Interviewer: The target is an O-methyltransferase from Rhodococcus: MTTPGPISATETRLAGTFDERSAGDKLASVMARTVGAKRVLIVDPVDGESTAHAVRAVGPRGRVVTLVATEAAADTVRSSLDEELAARVDLMVGEPLTTLARIRADDDSLFGVIDLHLRRIARDGPVDAGAQYVEWALVLGRPGTVLIADGVVGDGAVDTDGPAGDTLRAMLNLVAAHPRLDGTAVQTVGVHGRDGLLLAVITD

The starting binder is a nanobody, with each chain numbered sequentially: QVQLVESGGGLVQPRGSLRLSCAASGFKVSDAFSSWYRQAPGKEREMVSTISAITGSANYSDSVKGRFTISRDNAKNTVYLHMNSLKPEDTAVYYCNAGLGRSPPWGQGTQVTVSS

Backbone model:
């Protein structure tokens, strides 16, 4: 498993300024406000920070759906949420490639932001897991939906030899070539370091 | 315009087999993530199987894993669900769906009944 490298003094100041503990925790919430998302999907986060930020961003009539693989991960997410925020989070436990199928894809239930956390699945899952998540994002999103995927940069994440790197490269190549996605890479910083993220939009 | 038509259901005895077909029109199945769902009376719809458009990788619910196989035939523009070792618990209406970025409407489905 590859971790992001240490951050500079400038990056440390930026992380403190924006109170961003892990790189990218706030990107989904900023994008949700930008596109006026009423629903945000967060897949496989390591803690509840991105969920907490997203639920604040969608407002009192909005909701966040957060998928975690285990009850232990679910408990971690719950611990980051006060009662008011938790009331607007739908937390689903189980392998996300399985639980995604339980999410309804009606017009009222499509997500304005889909935030994929790839570290666990890149390490432990099938080599095409990233491609499958992108395909689910196309099912559960709409034109204008913002897709975010973390874990693609850092000390050799995408450059890592082996299955984890293969998974990330395959996903990035899919997005770059897909006719309904327009994407780029961004680097973010938090107290725990920096991360490179895919940022994309569903175009039609 | 976009249509999915399910067929191949019927009455079958336990441990029997069936093949369901999902004929697509208005799009190519090679371009679309495809899935089978089922709904038993009084129960919510549940996922049965999916197949990736890009890689051909399949996923299955735990209740059918090892017994069902999803496949597709691009020349016939059709997705299949091969069901073996059928149990009474598999009795349901089966629906296919394709992920095109807009949900197509659910079709009529095809009834599978496994006698007890």
């Amino acid at each position: 498993m590859t971790t992001p490298g240490p951050i500079s003094a400038t990056e440390t100041r930026l992380a403190g300024t924006f109170d961003e503990r892990s790189a990218g925790d706030k990107l989904a919430s900023v994008m949700a406000r930008t596109v006026g998302a009423k629903r945000v999907l967060i897949v496989d986060p390591v803690d509840g920070e991105s969920t907490a930020h997203a639920v604040r961003a969608v407002g009192p009539r909005g909701r966040v759906v957060t998928l975690v693989a285990t009850e232990a991960a679910a408990d971690t997410v719950r611990s980051s949420l006060d009662e008011e925020l938790a009331a607007r989070v739908d937390l689903m436990v189980g392998e996300p490639l399985t639980t995604l199928a339980r999410i309804r894809a009606d017009d009222d239930s499509l997500f304005g932001v889909i935030d994929l956390h790839l570290r666990r699945i890149a390490r432990d899952g099938p080599v095409d897991a990233g491609a499958q998540y992108v395909e689910w994002a196309l099912v559960l999103g709409r034109p204008g939906t913002v897709l975010i995927a973390d874990g693609v940069v850092g000390d050799g994440a995408v450059d890592t030899d082996g299955p984890a790197g293969d998974t990330l490269r395959a996903m990035l190549n899919l997005v770059a070539a897909h006719p309904r996605l327009d994407g780029t890479a961004v680097q973010t910083v938090g107290v725990h370091g920096r991360d490179g993220l895919l940022l994309a939009v569903i175009t039609d | 315009q976009v249509q999915l038509v399910e067929s191949g259901g019927g009455l079958v005895q336990p441990r029997g087999s069936l093949r369901l077909s999902c004929a697509a029109s208005g799009f190519k199945v090679s371009d679309a993530f495809s899935s089978w769902y089922r709904q038993a009376p009084g129960k919510e719809r549940e996922m049965v199987s999916t197949i990736s458009a890009i890689t051909g990788s399949a996923n299955y619910s735990d209740s059918v894993k090892g017994r069902f196989t999803i496949s597709r035939d691009n020349a016939k523009n059709t997705v299949y669900l091969h069901m073996n070792s059928l149990k009474p618990e598999d009795t349901a209406v089966y629906y296919c769906n394709a992920g095109l970025g807009r949900s197509p409407p659910w079709g009529q489905g095809t009834q599978v009944t496994v006698s007890s």

Designer: All structures and effects on binding here are a model's predictions, with nothing measured.

Interviewer: The first candidate changes the binder's CDR3 with P104A. What does it do?

Designer: The proline has no steady target contact. With alanine, the design ranks far better and becomes the reference. The pose shifts: A104's backbone hydrogen-bonds to target R104, and binder Y37 packs against target R104 and A105, although binder E44 nears the like-charged target D106. Removing proline's ring probably lets the loop settle differently.

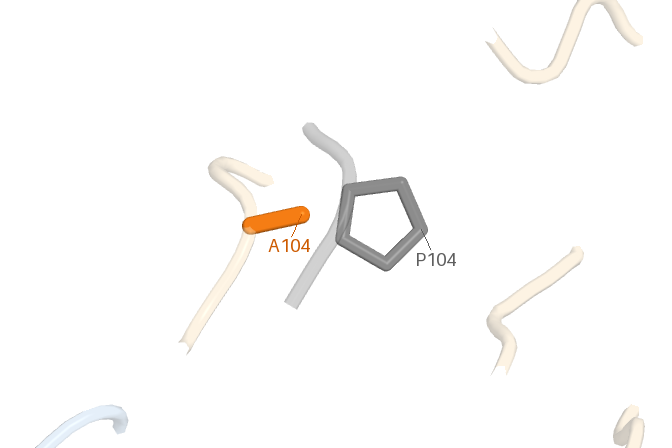
P104A, with no target residue near enough to draw; close-ups show old side chains gray, new ones orange and target residues blue. Dashes in these pictures mark polar contacts in a single prediction; the discussion ignores those that don't recur across predictions.

Interviewer: What about S52E, in CDR2?

Designer: The serine hydrogen-bonds to target E135. This candidate ranks far worse, with no reliable pose. A longer, negative side chain likely clashes with that glutamate.

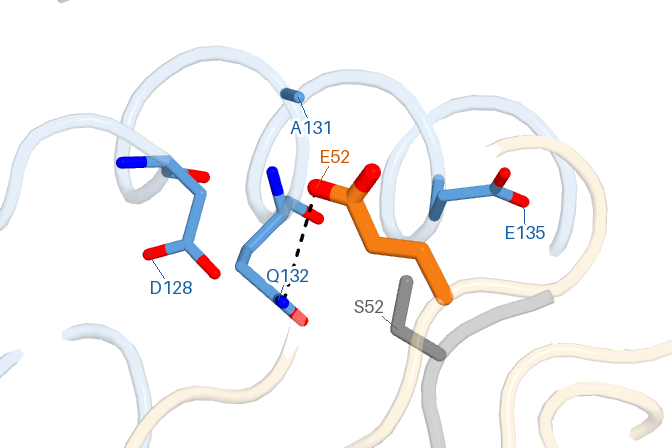
S52E with target D128, A131, Q132 and E135.

Interviewer: And T50I+A104I?

Designer: T50, in CDR2, grazes target W136, and A104 has its backbone bond to target R104. The pair comes out behind. I50 packs on W136, but I104 loses steady contact, Y37 leaves target R104, and CDR3 loses backbone bonds to target L138 and R180. Those losses may outweigh the gain, though neither change is isolated.

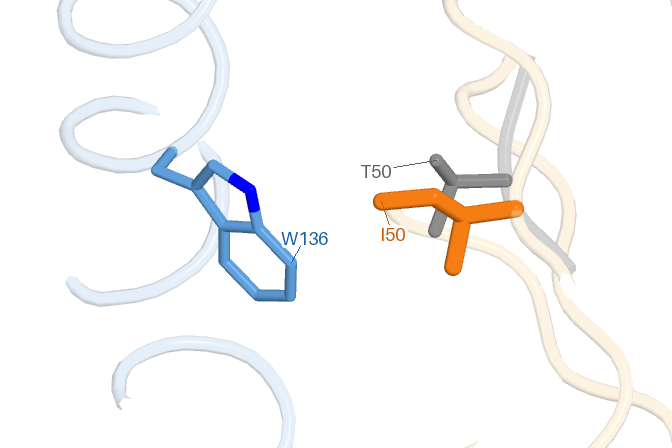
T50I with target W136.

Interviewer: How does A53R fare?

Designer: This CDR2 alanine bonds to target E135 through its backbone. Arginine ranks far worse, leaving the pose uncertain. Despite the acid nearby, there may be too little room for it.

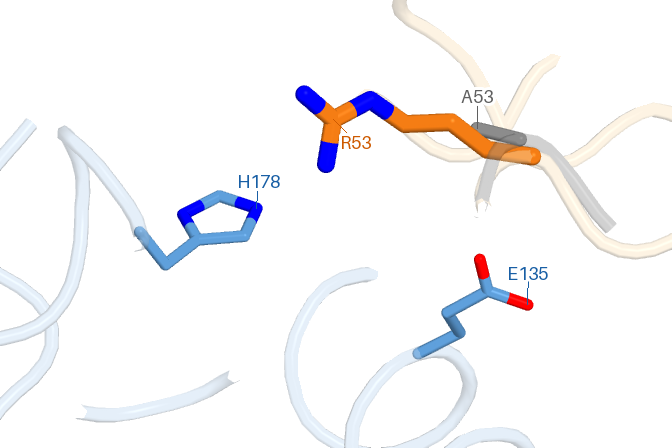
A53R with target E135 and H178.

Interviewer: What happens with F33E, in CDR1?

Designer: The phenylalanine rests against target E135, W136 and V139. Glutamate falls far behind, and no dependable pose emerges. It presumably puts a charge on a largely hydrophobic patch, beside another acid.

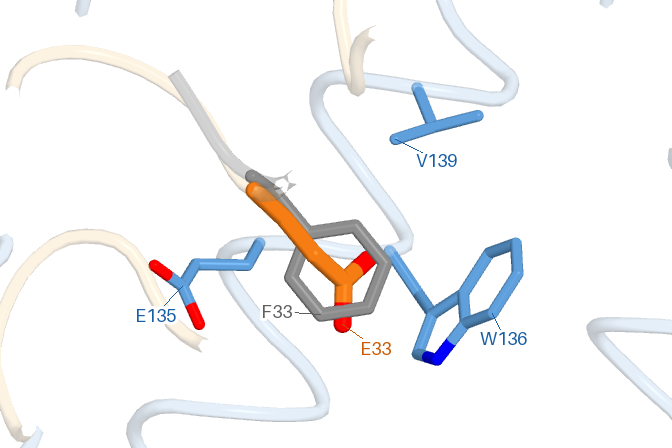
F33E laid onto the earlier pose, with target E135, W136 and V139.

Interviewer: Next is G99A+S103G, both in CDR3.

Designer: G99's backbone bonds to target R180, and S103 bonds to the backbone of target D108. Together the changes rank far worse, without a trustworthy pose. Losing the serine's bond or altering the loop's flexibility could be responsible; this pair cannot tell us which.

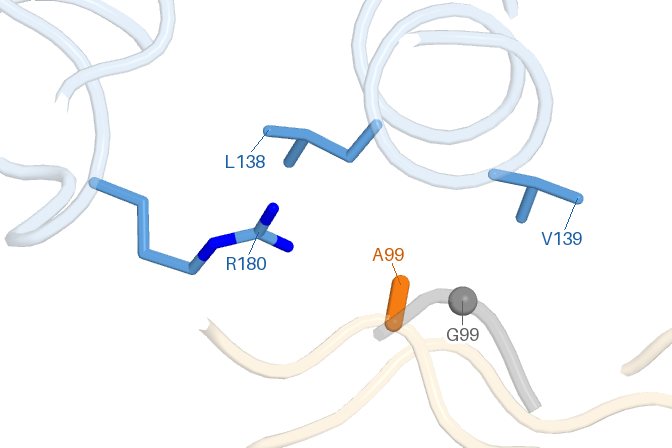
G99A with target L138, V139 and R180.

Interviewer: And S52R?

Designer: It again replaces the serine bonded to target E135. The candidate lands far behind, with no convincing pose. Since both charges fare badly, size may matter more here than sign.

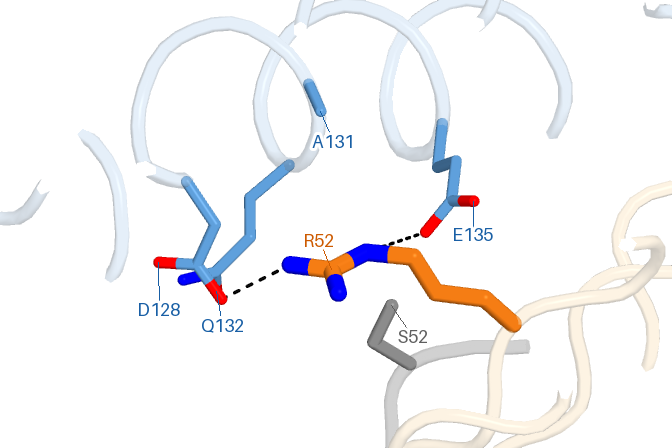
S52R with target D128, A131, Q132 and E135.

Interviewer: What of A53F+G99Y?

Designer: The old residues make backbone bonds to target E135 and R180, respectively. This ranks far worse, and the model cannot place the binder confidently. Crowding by either ring is plausible.

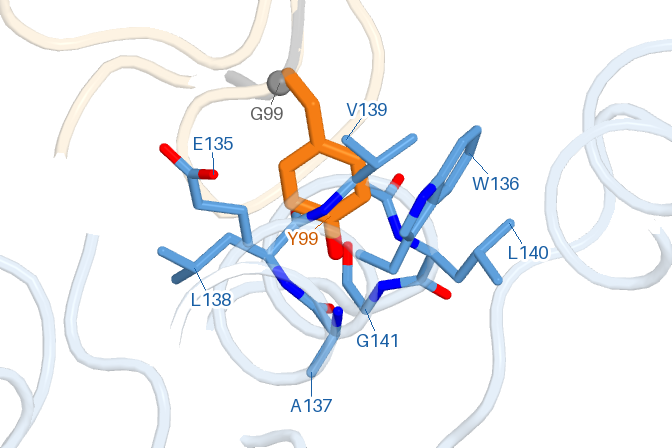
G99Y laid onto the earlier pose, with target E135 through G141.

Interviewer: How about F33I?

Designer: The ring it replaces packs on target E135, W136 and V139. Isoleucine comes out ahead, so the reference now carries P104A+F33I. I33 packs on W136 alone, and binder S52 gains packing on target Q132, while Y37's contact with target R104 and CDR3's bonds to target L138 and R180 disappear. A smaller hydrophobe may seat CDR2 better, but the contacts don't clearly explain the gain.

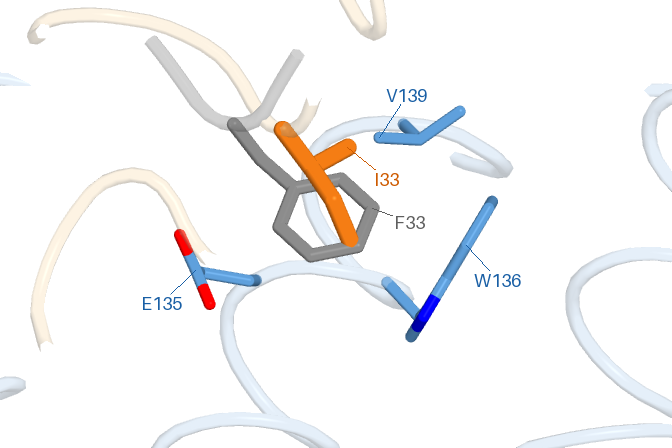
F33I with target E135, W136 and V139.

Interviewer: What does G101S do in CDR3?

Designer: The glycine only brushes target R104 and V139. The ranking is about level, so the reference stays. Serine finds no steady contact, and so probably adds little.

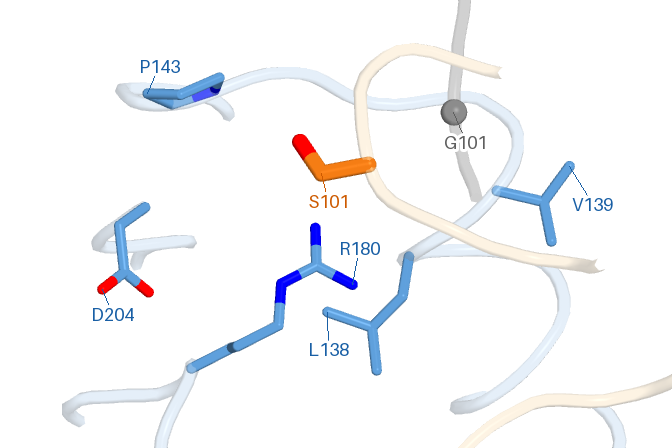
G101S with target L138, V139, P143, R180 and D204.

Interviewer: Then T50E+I54R, both in CDR2?

Designer: T50 now packs on target W136. I54 packs on target E135 and L174, with a backbone bond to E135. The candidate ranks far worse and has no reliable pose. Both changes bring charge to hydrophobic contacts, so either could be the cause.

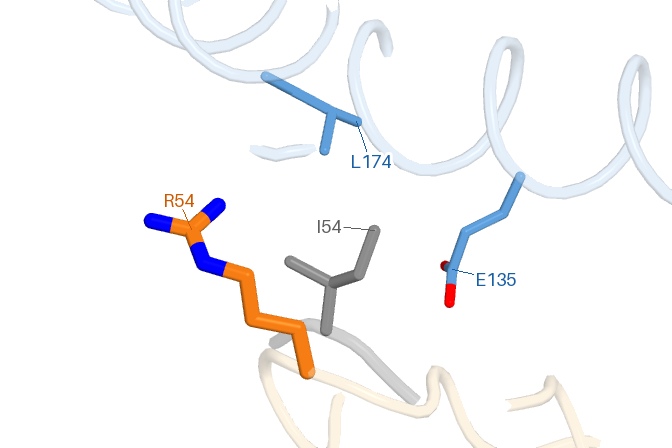
I54R laid onto the earlier pose, with target E135 and L174.

Interviewer: And I54F?

Designer: From those same contacts with target E135 and L174, the prediction hardly moves, and isoleucine stays. Phenylalanine keeps them all, and binder W106 gains packing on target R104. The site seems to accept either hydrophobic shape.

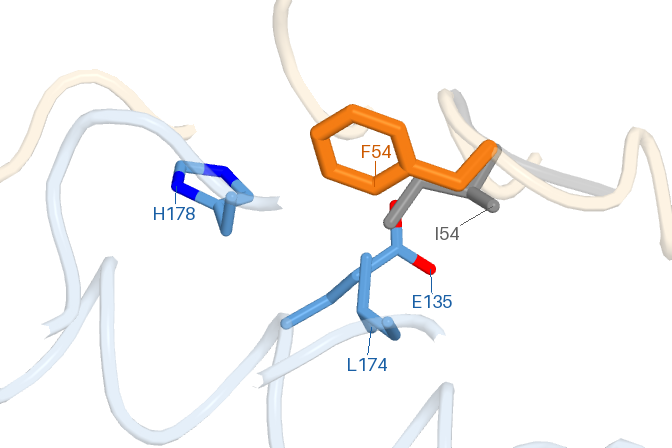
I54F with target E135, L174 and H178.

Interviewer: What about R102T, in CDR3?

Designer: The binder's arginine lies against target L110. Threonine ranks about the same and isn't kept. It packs on target D108 and L110, while binder G101 gains a backbone bond to target R104. The positive charge appears dispensable in this design.

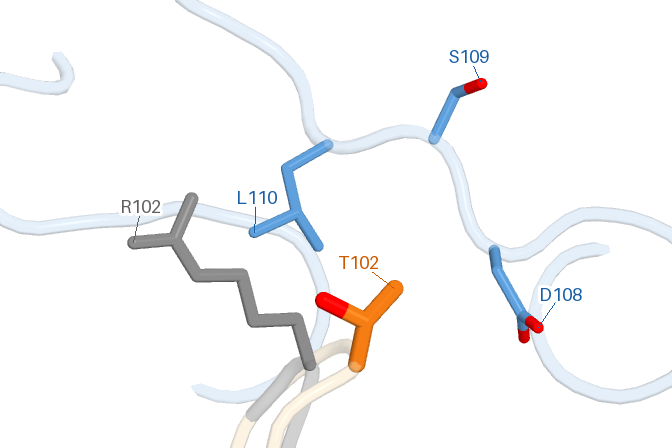
R102T with target D108, S109 and L110.

Interviewer: How does S52T+G99N turn out?

Designer: S52 packs on target Q132 and bonds to E135, while G99 now just skims target V139. The pair ranks better, and both changes join the reference. T52 keeps the packing but drops the bond; binder T55 gains a backbone bond to E135 and gives up its bond to target D128. N99 and I33 pack on V139, and binder M47 reaches target T98. Binder Y37 loses target A105, and binder N97 its bond to target R104. Snugger packing may explain the gain, but neither change can take the credit alone.

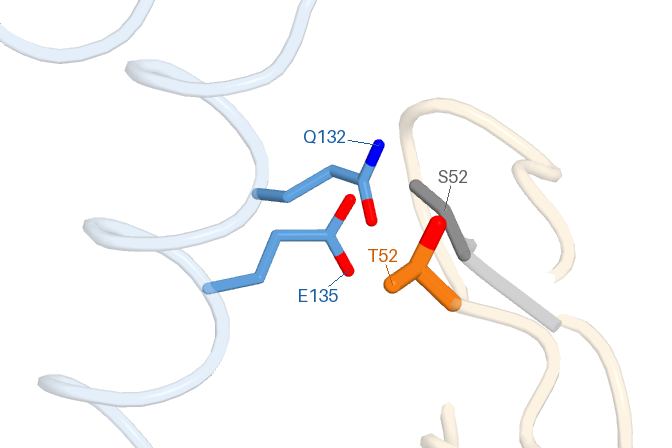
S52T with target Q132 and E135.

Interviewer: And L100R, in CDR3?

Designer: The leucine has no lasting target contact. The result is roughly a tie, leaving the reference alone. Arginine merely grazes target V139, suggesting a peripheral position.

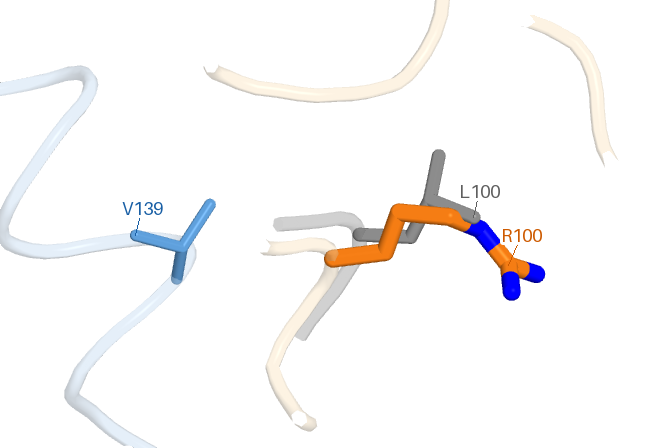
L100R with target V139.

Interviewer: What about S30T+L100R?

Designer: Neither S30, in CDR1, nor L100 touches the target steadily. This also ranks about level and isn't carried forward. T30 stays clear, R100 brushes target V139, and binder T55 stops packing on target D128. Both positions probably contribute little.

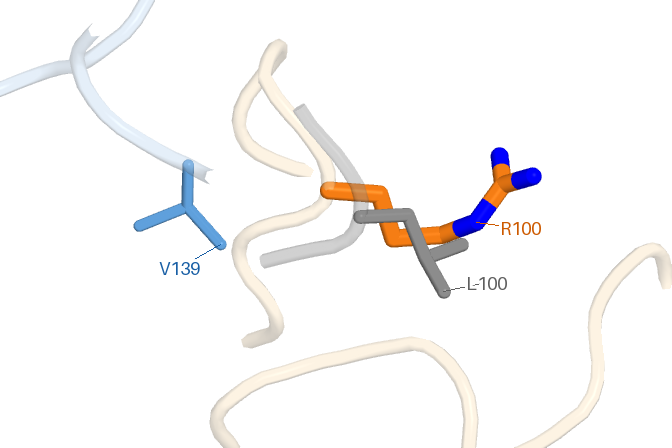
L100R with target V139.

Interviewer: What does N99A do?

Designer: The asparagine packs on target V139. Alanine comes out about even, so N99 remains. It keeps that packing, which suggests the amide is unnecessary. It also hints that S103G contributed to the earlier G99A+S103G result, though the reference differed then.

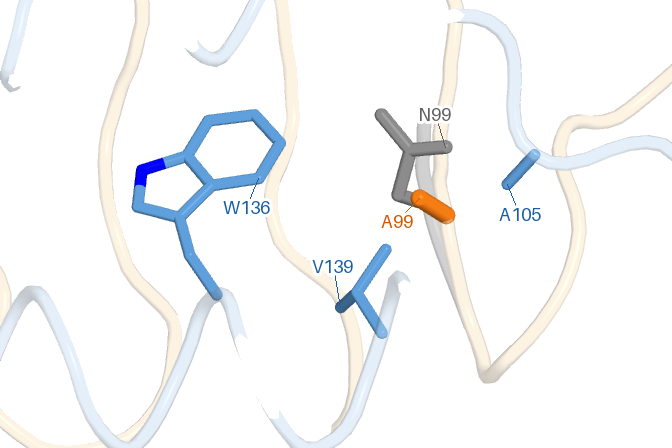
N99A with target A105, W136 and V139.

Interviewer: And A53G+N99A?

Designer: A53 has its backbone bond to target E135, and N99 its packing on V139. This candidate ranks worse. Both contacts survive, but binder T55 loses packing on target D128, binder R102 its salt bridge to target D107, and S103 its backbone bond with target A105. Since N99A alone is neutral, A53G is the likely cause, perhaps by loosening CDR2.

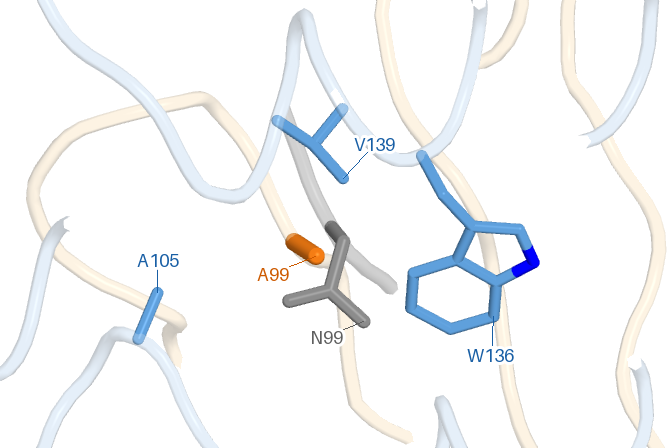
N99A with target A105, W136 and V139.

Interviewer: Where does that leave the design?

Designer: The overall best carries F33I+S52T+G99N+P104A. It ranks far better than the start, with a confidently predicted interface, and reads: QVQLVESGGGLVQPRGSLRLSCAASGFKVSDAISSWYRQAPGKEREMVSTITAITGSANYSDSVKGRFTISRDNAKNTVYLHMNSLKPEDTAVYYCNANLGRSAPWGQGTQVTVSS

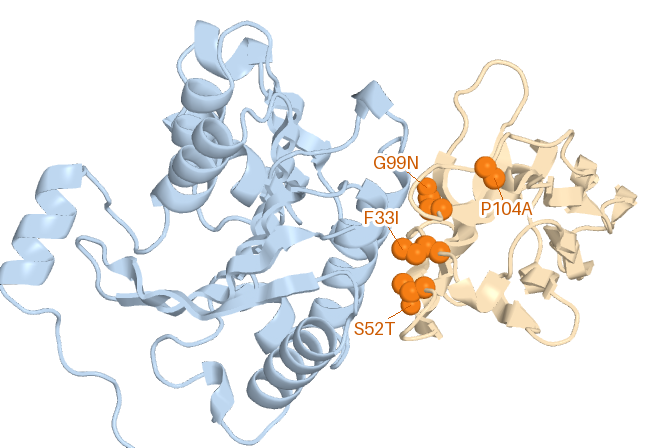
The final complex, target pale blue and binder pale orange, with side chains that differ from the start as orange spheres.

Interviewer: What does this target want from a binder?

Designer: The predictions favor hydrophobic cover for the target's helical patch at E135, W136 and V139. Isoleucine at binder position 33 does better there than phenylalanine, and either asparagine or alanine at 99 can pack on V139.

CDR2 carries much of the polar recognition. The backbones of A53, I54 and T55 bond to target E135, while S57 and N59 bond to target D128 and Q132. The model prefers a small, neutral residue at 52, alanine at 53, and isoleucine or phenylalanine at 54 against target L174.

Framework residues Y37 and M47 hold the helix around target A101. In CDR3, R102 and S103 meet target D107 and A105, and alanine is favored over proline at 104, probably for loop shape, since it has no steady contact in the final design. Positions 30, 100 and 101 look tolerant of the changes tried.

The predictions argue against glutamate at 33, long charged side chains at 52 or 53, and probably glycine at 53. Even beside target E135, adding arginine at 52 or 53 ranks far worse than keeping a small residue that fits.